Mutating a nanobody against the peptide chaperone PqqD

The starting design is a nanobody that rests its CDR3 loop along a strand of PqqD, the pyrroloquinoline quinone biosynthesis peptide chaperone from Actinomycetes. All structures and outcomes here come from computation, and no affinity has been measured.

Target sequence: MERPVLGRGVRLIYDKTRQTHVVLHPEGVLVPNRTAVSVLELCDGVTTVPGIAEALGATYAGVREEEVGAVLARLAENGVVRWT

Starting nanobody: QVQLVESGGGLVQAGGSLRLSCAASGNLGDYNIYGWYRQTPGSQRELVATITIRRRTGAGNTNYVDSVKGRFTISGDNAKNTVYLQMSSLKPEDTAVYYCNLLDGPEGSPLSRAYWGQGTQVTVSS

The predicted pose of the binder on its target:
């Protein structure tokens, strides 16, 4: 049962200059796309991948668990999220 | 790692022209969004213009804020990893430090890497 949380030393903050969120990573600054921000805001270490997909489905049409999993996999590859 | 170096700033009379350059060095990905921003003391940086560059096909979409449309042109030289801001009909209000920004990464990725240059001063005298 995979439960994503922000990686060690990683913070998601709002960047007023870009008028969007940025990911502060120990090795640099990353700019997530709109979908990635929505997923990251639900990465609390408690909510499962199916739970994240269900929560996003309340706001967006056509949300699939497989697509959420693919976004999380790319975030994990970059050290932005980790699994608990 | 990518570094950005701006150049071309200086002092110019109102109505004059300057061309700013932003040279990128390091490992660039396939999809780059460059932006010029400017900042006056006590204010936040504001966007001036953007250009999208794909390594395989070159320069794509450009965008400008209303206050510079018709006066500024952003362009790119893909072979040199350099973007330019041609500034014409300069006004005292254009006085600012101009910063180059790059969002770099694979096209379609949920994440891009962000880089800033150190800035170049533009001063327009009346």

Numbering is sequential along each chain, without an antibody scheme. The binder's P110, S112 and A114 form backbone hydrogen bonds with the target's N33, V31 and V29, respectively. Between them, binder L111 and R113 lean on target L30, and L111 also reaches a neighboring helix. Binder L103 covers target V31, while framework residues Y37, Q44 and W116 meet the target's K16–R18 loop. Each mutant is made from, and compared with, the best design so far, called the incumbent.

The first mutant is L103V+S112R. Binder L103 lies against target V31, and S112 pairs with that residue's backbone. Is this bad news for binding? Yes, predicted binding falls. The mutant has no reliable placement on the target. Valine may cover V31 less well, or arginine may fit poorly beside it, but the two effects cannot be separated.

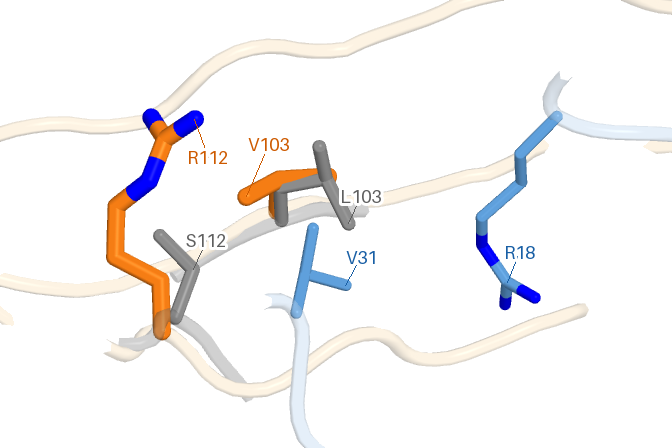
L103V+S112R near target R18 and V31, with old side chains gray, new ones orange and target residues blue. In every panel, a dashed line is a polar contact in that particular model; some don't hold up in repeat predictions, and the text doesn't count them.

Binder P110 bonds to the backbone of target N33 and rests on R74. Does P110N improve binding, or is it a liability? Neither, as the prediction is about the same, and the incumbent stays. Asparagine keeps the backbone bond, adds hydrogen bonds to N33 and R74, and lies against N33 and V71. Those gains may be offset by the loss of proline's rigidity and the cost of taking an amide out of water.

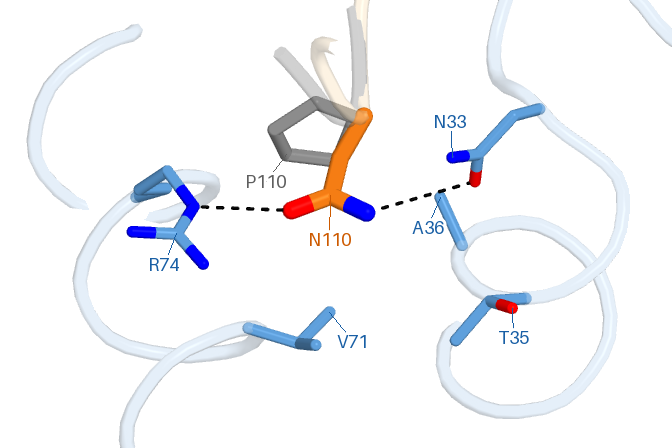
P110N with target N33, T35, A36, V71 and R74.

Binder L111 nestles among target L30, P32, L75 and N78. Is L111W bad news? Yes, predicted binding suffers badly. No dependable complex emerges, which suggests that this mostly hydrophobic pocket between strand and helix has no room for tryptophan's double ring.

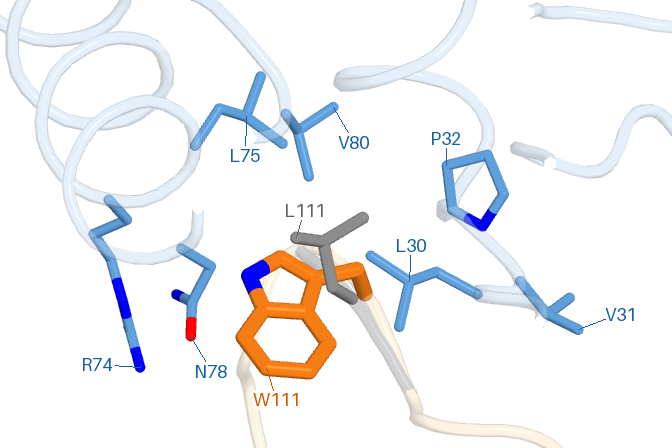
L111W amid target L30, P32, L75, N78 and their neighbors.

Binder S112 holds target V31 through its backbone. Compared with the incumbent, does S112G have improved binding? No, computed binding declines sharply, and the binder's position becomes uncertain. Glycine can make the same backbone bond in principle, but its flexibility probably makes the extended shape needed for pairing more costly to hold.

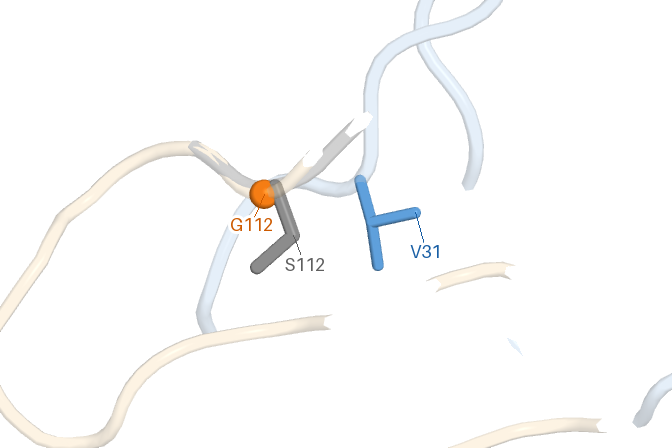
S112G beside target V31.

S112P replaces the same serine, the backbone partner of target V31. Would it make the binder better? Probably not, since it looks far worse in the prediction. No convincing binding arrangement is found. Proline has no backbone NH to donate and restricts the chain's shape, both likely obstacles to pairing with a strand.

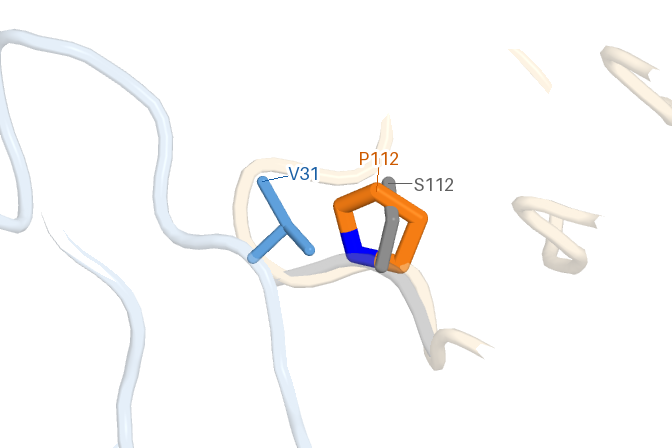
S112P next to target V31.

L111I swaps the binder leucine that touches target L30, P32, L75 and N78 for its isomer. How does this alter the interaction? The predicted interaction is greatly enhanced, and the mutant becomes the incumbent. Isoleucine keeps those partners and also reaches target V80, while binder P110 now meets target V71. Its shape seems to fit the pocket better at no extra bulk, and branching close to the backbone may also favor an extended chain.

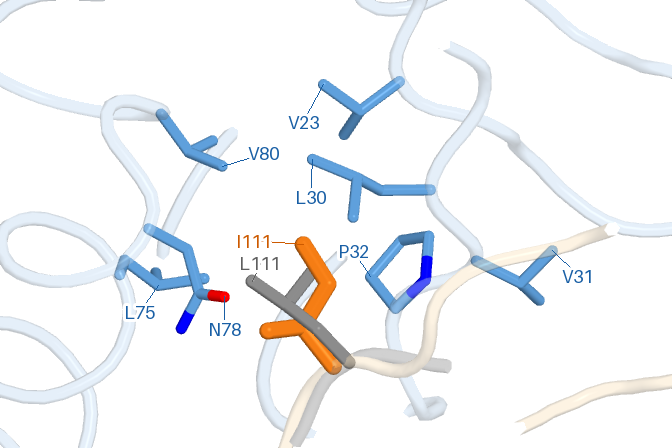
L111I among target V23, L30, V31, P32, L75, N78 and V80.

Binder P110 now rests on target V71 and R74, besides bonding to N33. Is P110F bad news for binding? Yes, the prediction is much poorer, with no trustworthy placement of the binder. Since asparagine was tolerated earlier, losing proline is unlikely to be the whole explanation. The phenyl ring is probably too bulky to sit against the helix.

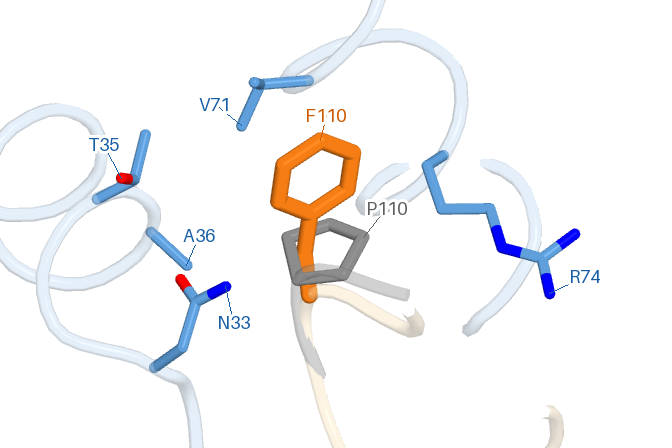
P110F near target N33, T35, A36, V71 and R74.

Binder N101 only grazes target R18. Does N101L improve binding, or is it a liability? It is a serious liability in the model. The leucine finds no lasting partner, and binder Y37 and W116 both lose target T17. Binder Q44 gains packing and a hydrogen bond with target Q19, but binder R45 comes close to target R18, which is also positive. The asparagine may therefore help position the framework despite making so little contact itself.

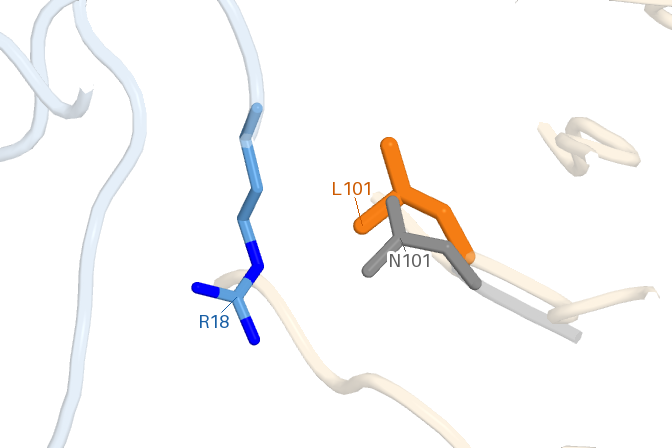
N101L beside target R18.

In P110K+S112R, the binder proline that meets target N33, V71 and R74 changes along with the serine that pairs with V31. Is that bad news? Yes, expected binding drops steeply, and no reliable complex forms. Added positive charge may be unwelcome on a surface bearing R18 and R74, though neither mutation is tested alone.

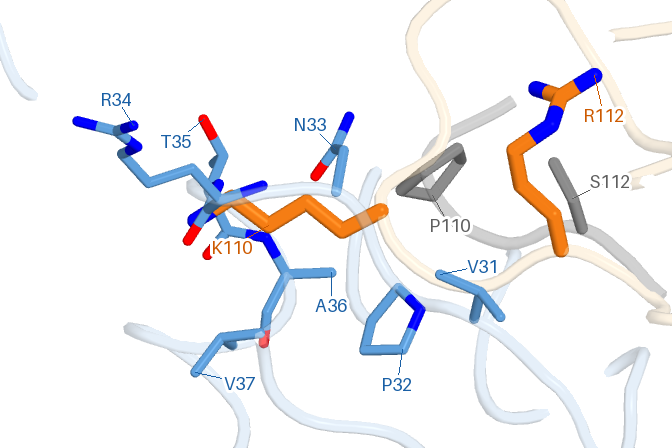
P110K+S112R, laid onto the earlier design's pose, with the target stretch from V31 to V37.

Binder R113 lies against target L30. Does R113E bind better than the incumbent? No, predicted binding is far weaker, and the binder has no well-defined position. Arginine's long hydrocarbon stem can cover a leucine while keeping its charge in water. Glutamate is shorter and oppositely charged, and either difference could matter.

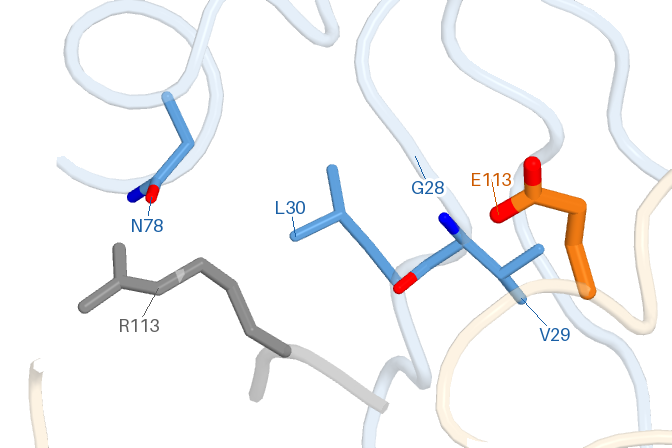
R113E, superimposed on the earlier design's pose, near target G28, V29, L30 and N78.

L103D+S109T changes the binder leucine on target V31 and a serine that just brushes target N33. Would it make the binder better? Probably not, as the computed result is far worse. D103 still touches V31 and forms a salt bridge with target R18. T109 makes a hydrogen bond to N33 involving backbone, and binder S112 gains one to the backbone of V31, but P110 loses target V71. Placing a charge against a valine may cost more than the new bonds repay, although the threonine could share the blame.

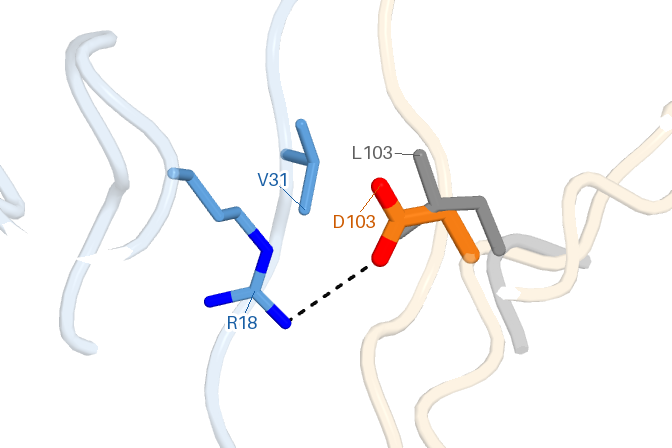
The L103D mutation with target R18 and V31.

R113N returns to the binder arginine that covers target L30. What does it do to the interaction? The modelled interaction is greatly diminished. Asparagine makes only glancing contact with target V29 and L30. Both a neutral and an acidic replacement have now fared badly, which points to lost reach, or lost positive charge, more than to repulsion of glutamate.

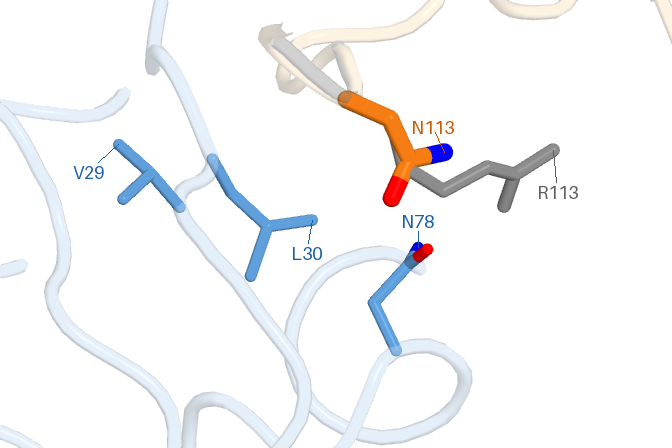
R113N near target V29, L30 and N78.

S112Q lengthens the side chain of the binder residue paired with target V31. Is it bad news for binding? No, it is good news: predicted binding improves, and this mutant takes over as incumbent. The backbone bond persists, no new contact appears, and binder W116 even loses target T17, so the contacts do not explain the gain. Glutamine may simply support an extended backbone, which would fit the poor results with glycine and proline.

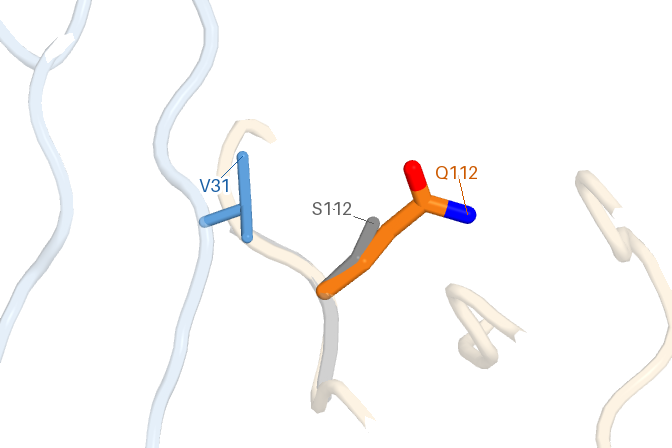
S112Q alongside target V31.

Binder R113 leans on target L30, and A114 both touches target V29 and bonds to its backbone. Does R113L+A114M improve binding, or is it a liability? It is predicted to be a major liability. The binder adopts a different pose, with L113 against target L30, P32 and L75, and M114 touching and pairing with V31. These are places that I111 and Q112 held, so the loop appears to have slipped along the strand. The new hydrophobic pair may compete for them, though neither mutation can be singled out.

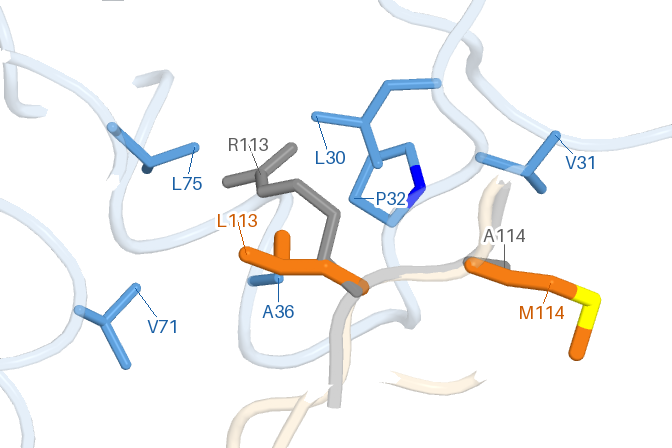
R113L+A114M, with the old binder laid onto the new pose, near target L30, V31, P32, A36, V71 and L75.

Binder L103 is still in contact with target V31. Does L103F improve on the incumbent? No, computed binding declines heavily, and the model cannot place the binder with confidence. Hydrophobicity alone seems insufficient, and the rigid ring may crowd the space near target V31 and R18.

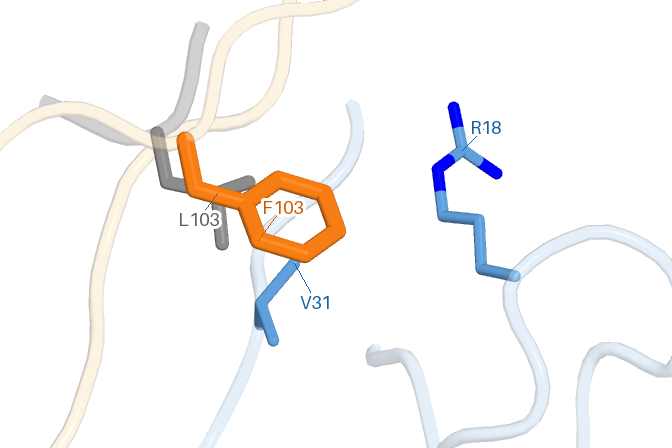
L103F with target R18 and V31.

Binder D104 and G105, in CDR3, have no persistent contact with the target. Would D104T+G105S make the binder better? Probably, yes. The prediction improves, and this becomes the incumbent. Neither new residue holds steady contact either, but binder Q44 gains packing on target K16, and W116 on T17 and R18. Removing a charge or a flexible glycine may settle the loop and help seat the framework, but the credit belongs to the pair.

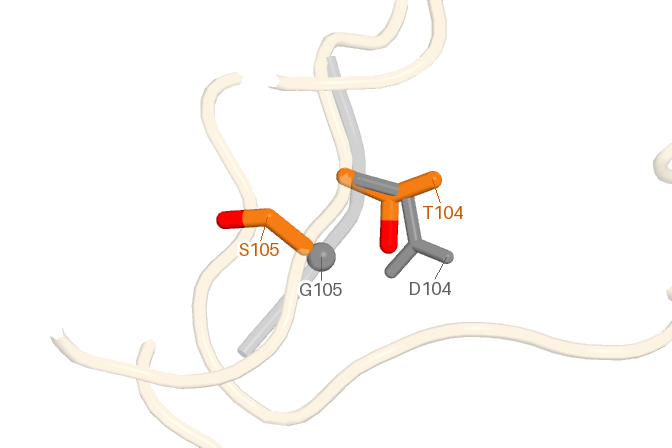
D104T+G105S, with no target residue close enough to be drawn.

P110W+A114W alters the binder proline at target N33, V71 and R74 and the alanine at target V29. How does the interaction change? It is predicted to be severely diminished, with no credible docking arrangement. Bulk at 110 is a plausible cause, given the phenylalanine result, but tryptophan at 114 could also obstruct pairing.

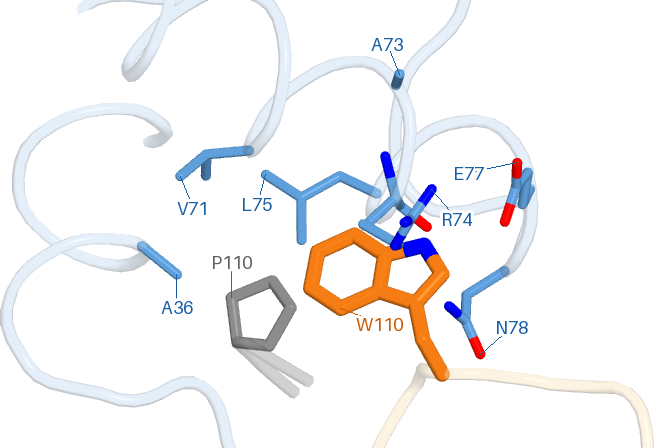
The P110W mutation, laid onto the earlier design's pose, near target A36, V71, R74, L75 and N78.

Binder Q112 and A114 pair with the backbones of target V31 and V29, and the alanine also nestles against V29. Is Q112M+A114L bad news for binding? Yes, the prediction is far worse, and the binder's placement is unresolved. Every mutant that enlarges A114 has done poorly, hinting at limited room, but each also carries another mutation.

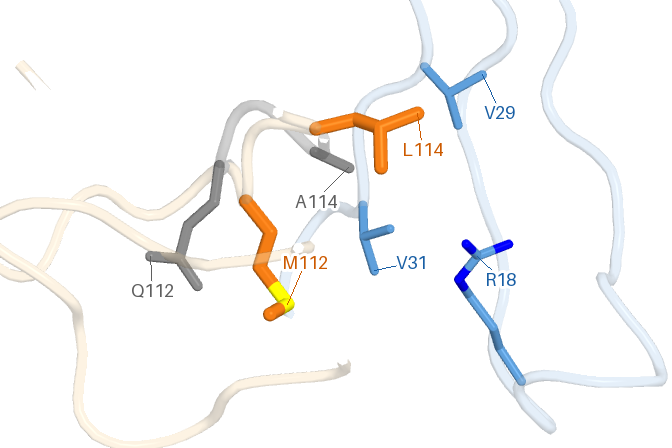
Q112M+A114L near target R18, V29 and V31.

The best design overall carries D104T+G105S+L111I+S112Q. It is predicted to bind far better than the starting nanobody, and its interface is modelled with confidence.

Final sequence: QVQLVESGGGLVQAGGSLRLSCAASGNLGDYNIYGWYRQTPGSQRELVATITIRRRTGAGNTNYVDSVKGRFTISGDNAKNTVYLQMSSLKPEDTAVYYCNLLTSPEGSPIQRAYWGQGTQVTVSS

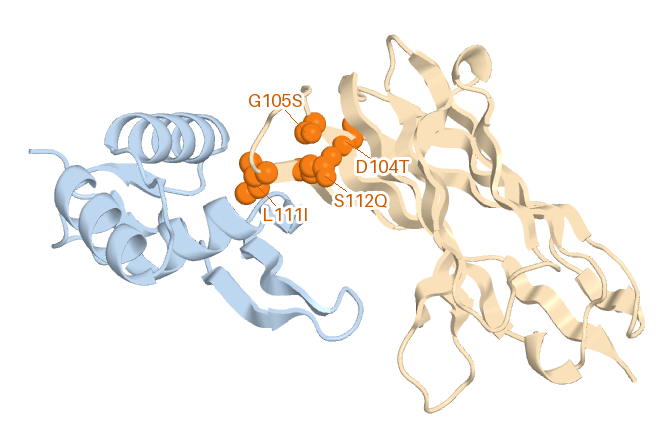
The final complex, with the target pale blue, the binder pale orange and side chains that differ from the start as orange spheres.

Against this target, the predictions favor a CDR3 whose positions 110, 112 and 114 bond to the backbones of target N33, V31 and V29. The largest gain comes from isoleucine at binder 111, in the pocket formed by target L30, P32, L75 and N78. They favor a compact residue at 110, either proline or, on the starting design, asparagine, and glutamine at 112. Alanine at 114 and leucine at 103 are worth keeping against target V29 and V31. Arginine remains the preferred choice at 113, although its contact with L30 is not a clear feature of the final model. Binder N101 and the T104/S105 pair appear to help indirectly, by seating Y37, Q44 and W116 on the target's K16–R18 loop.

The predictions argue against aromatic rings at binder 103, 110 and 111, glycine or proline at 112, shorter polar residues at 113, and leucine at 101. Larger residues at 114 and arginine at 112 are suspect too, though they appear only in combinations. New hydrogen bonds and salt bridges do not by themselves improve the predictions, which seem to reward a close fit with the strand pairing kept in place.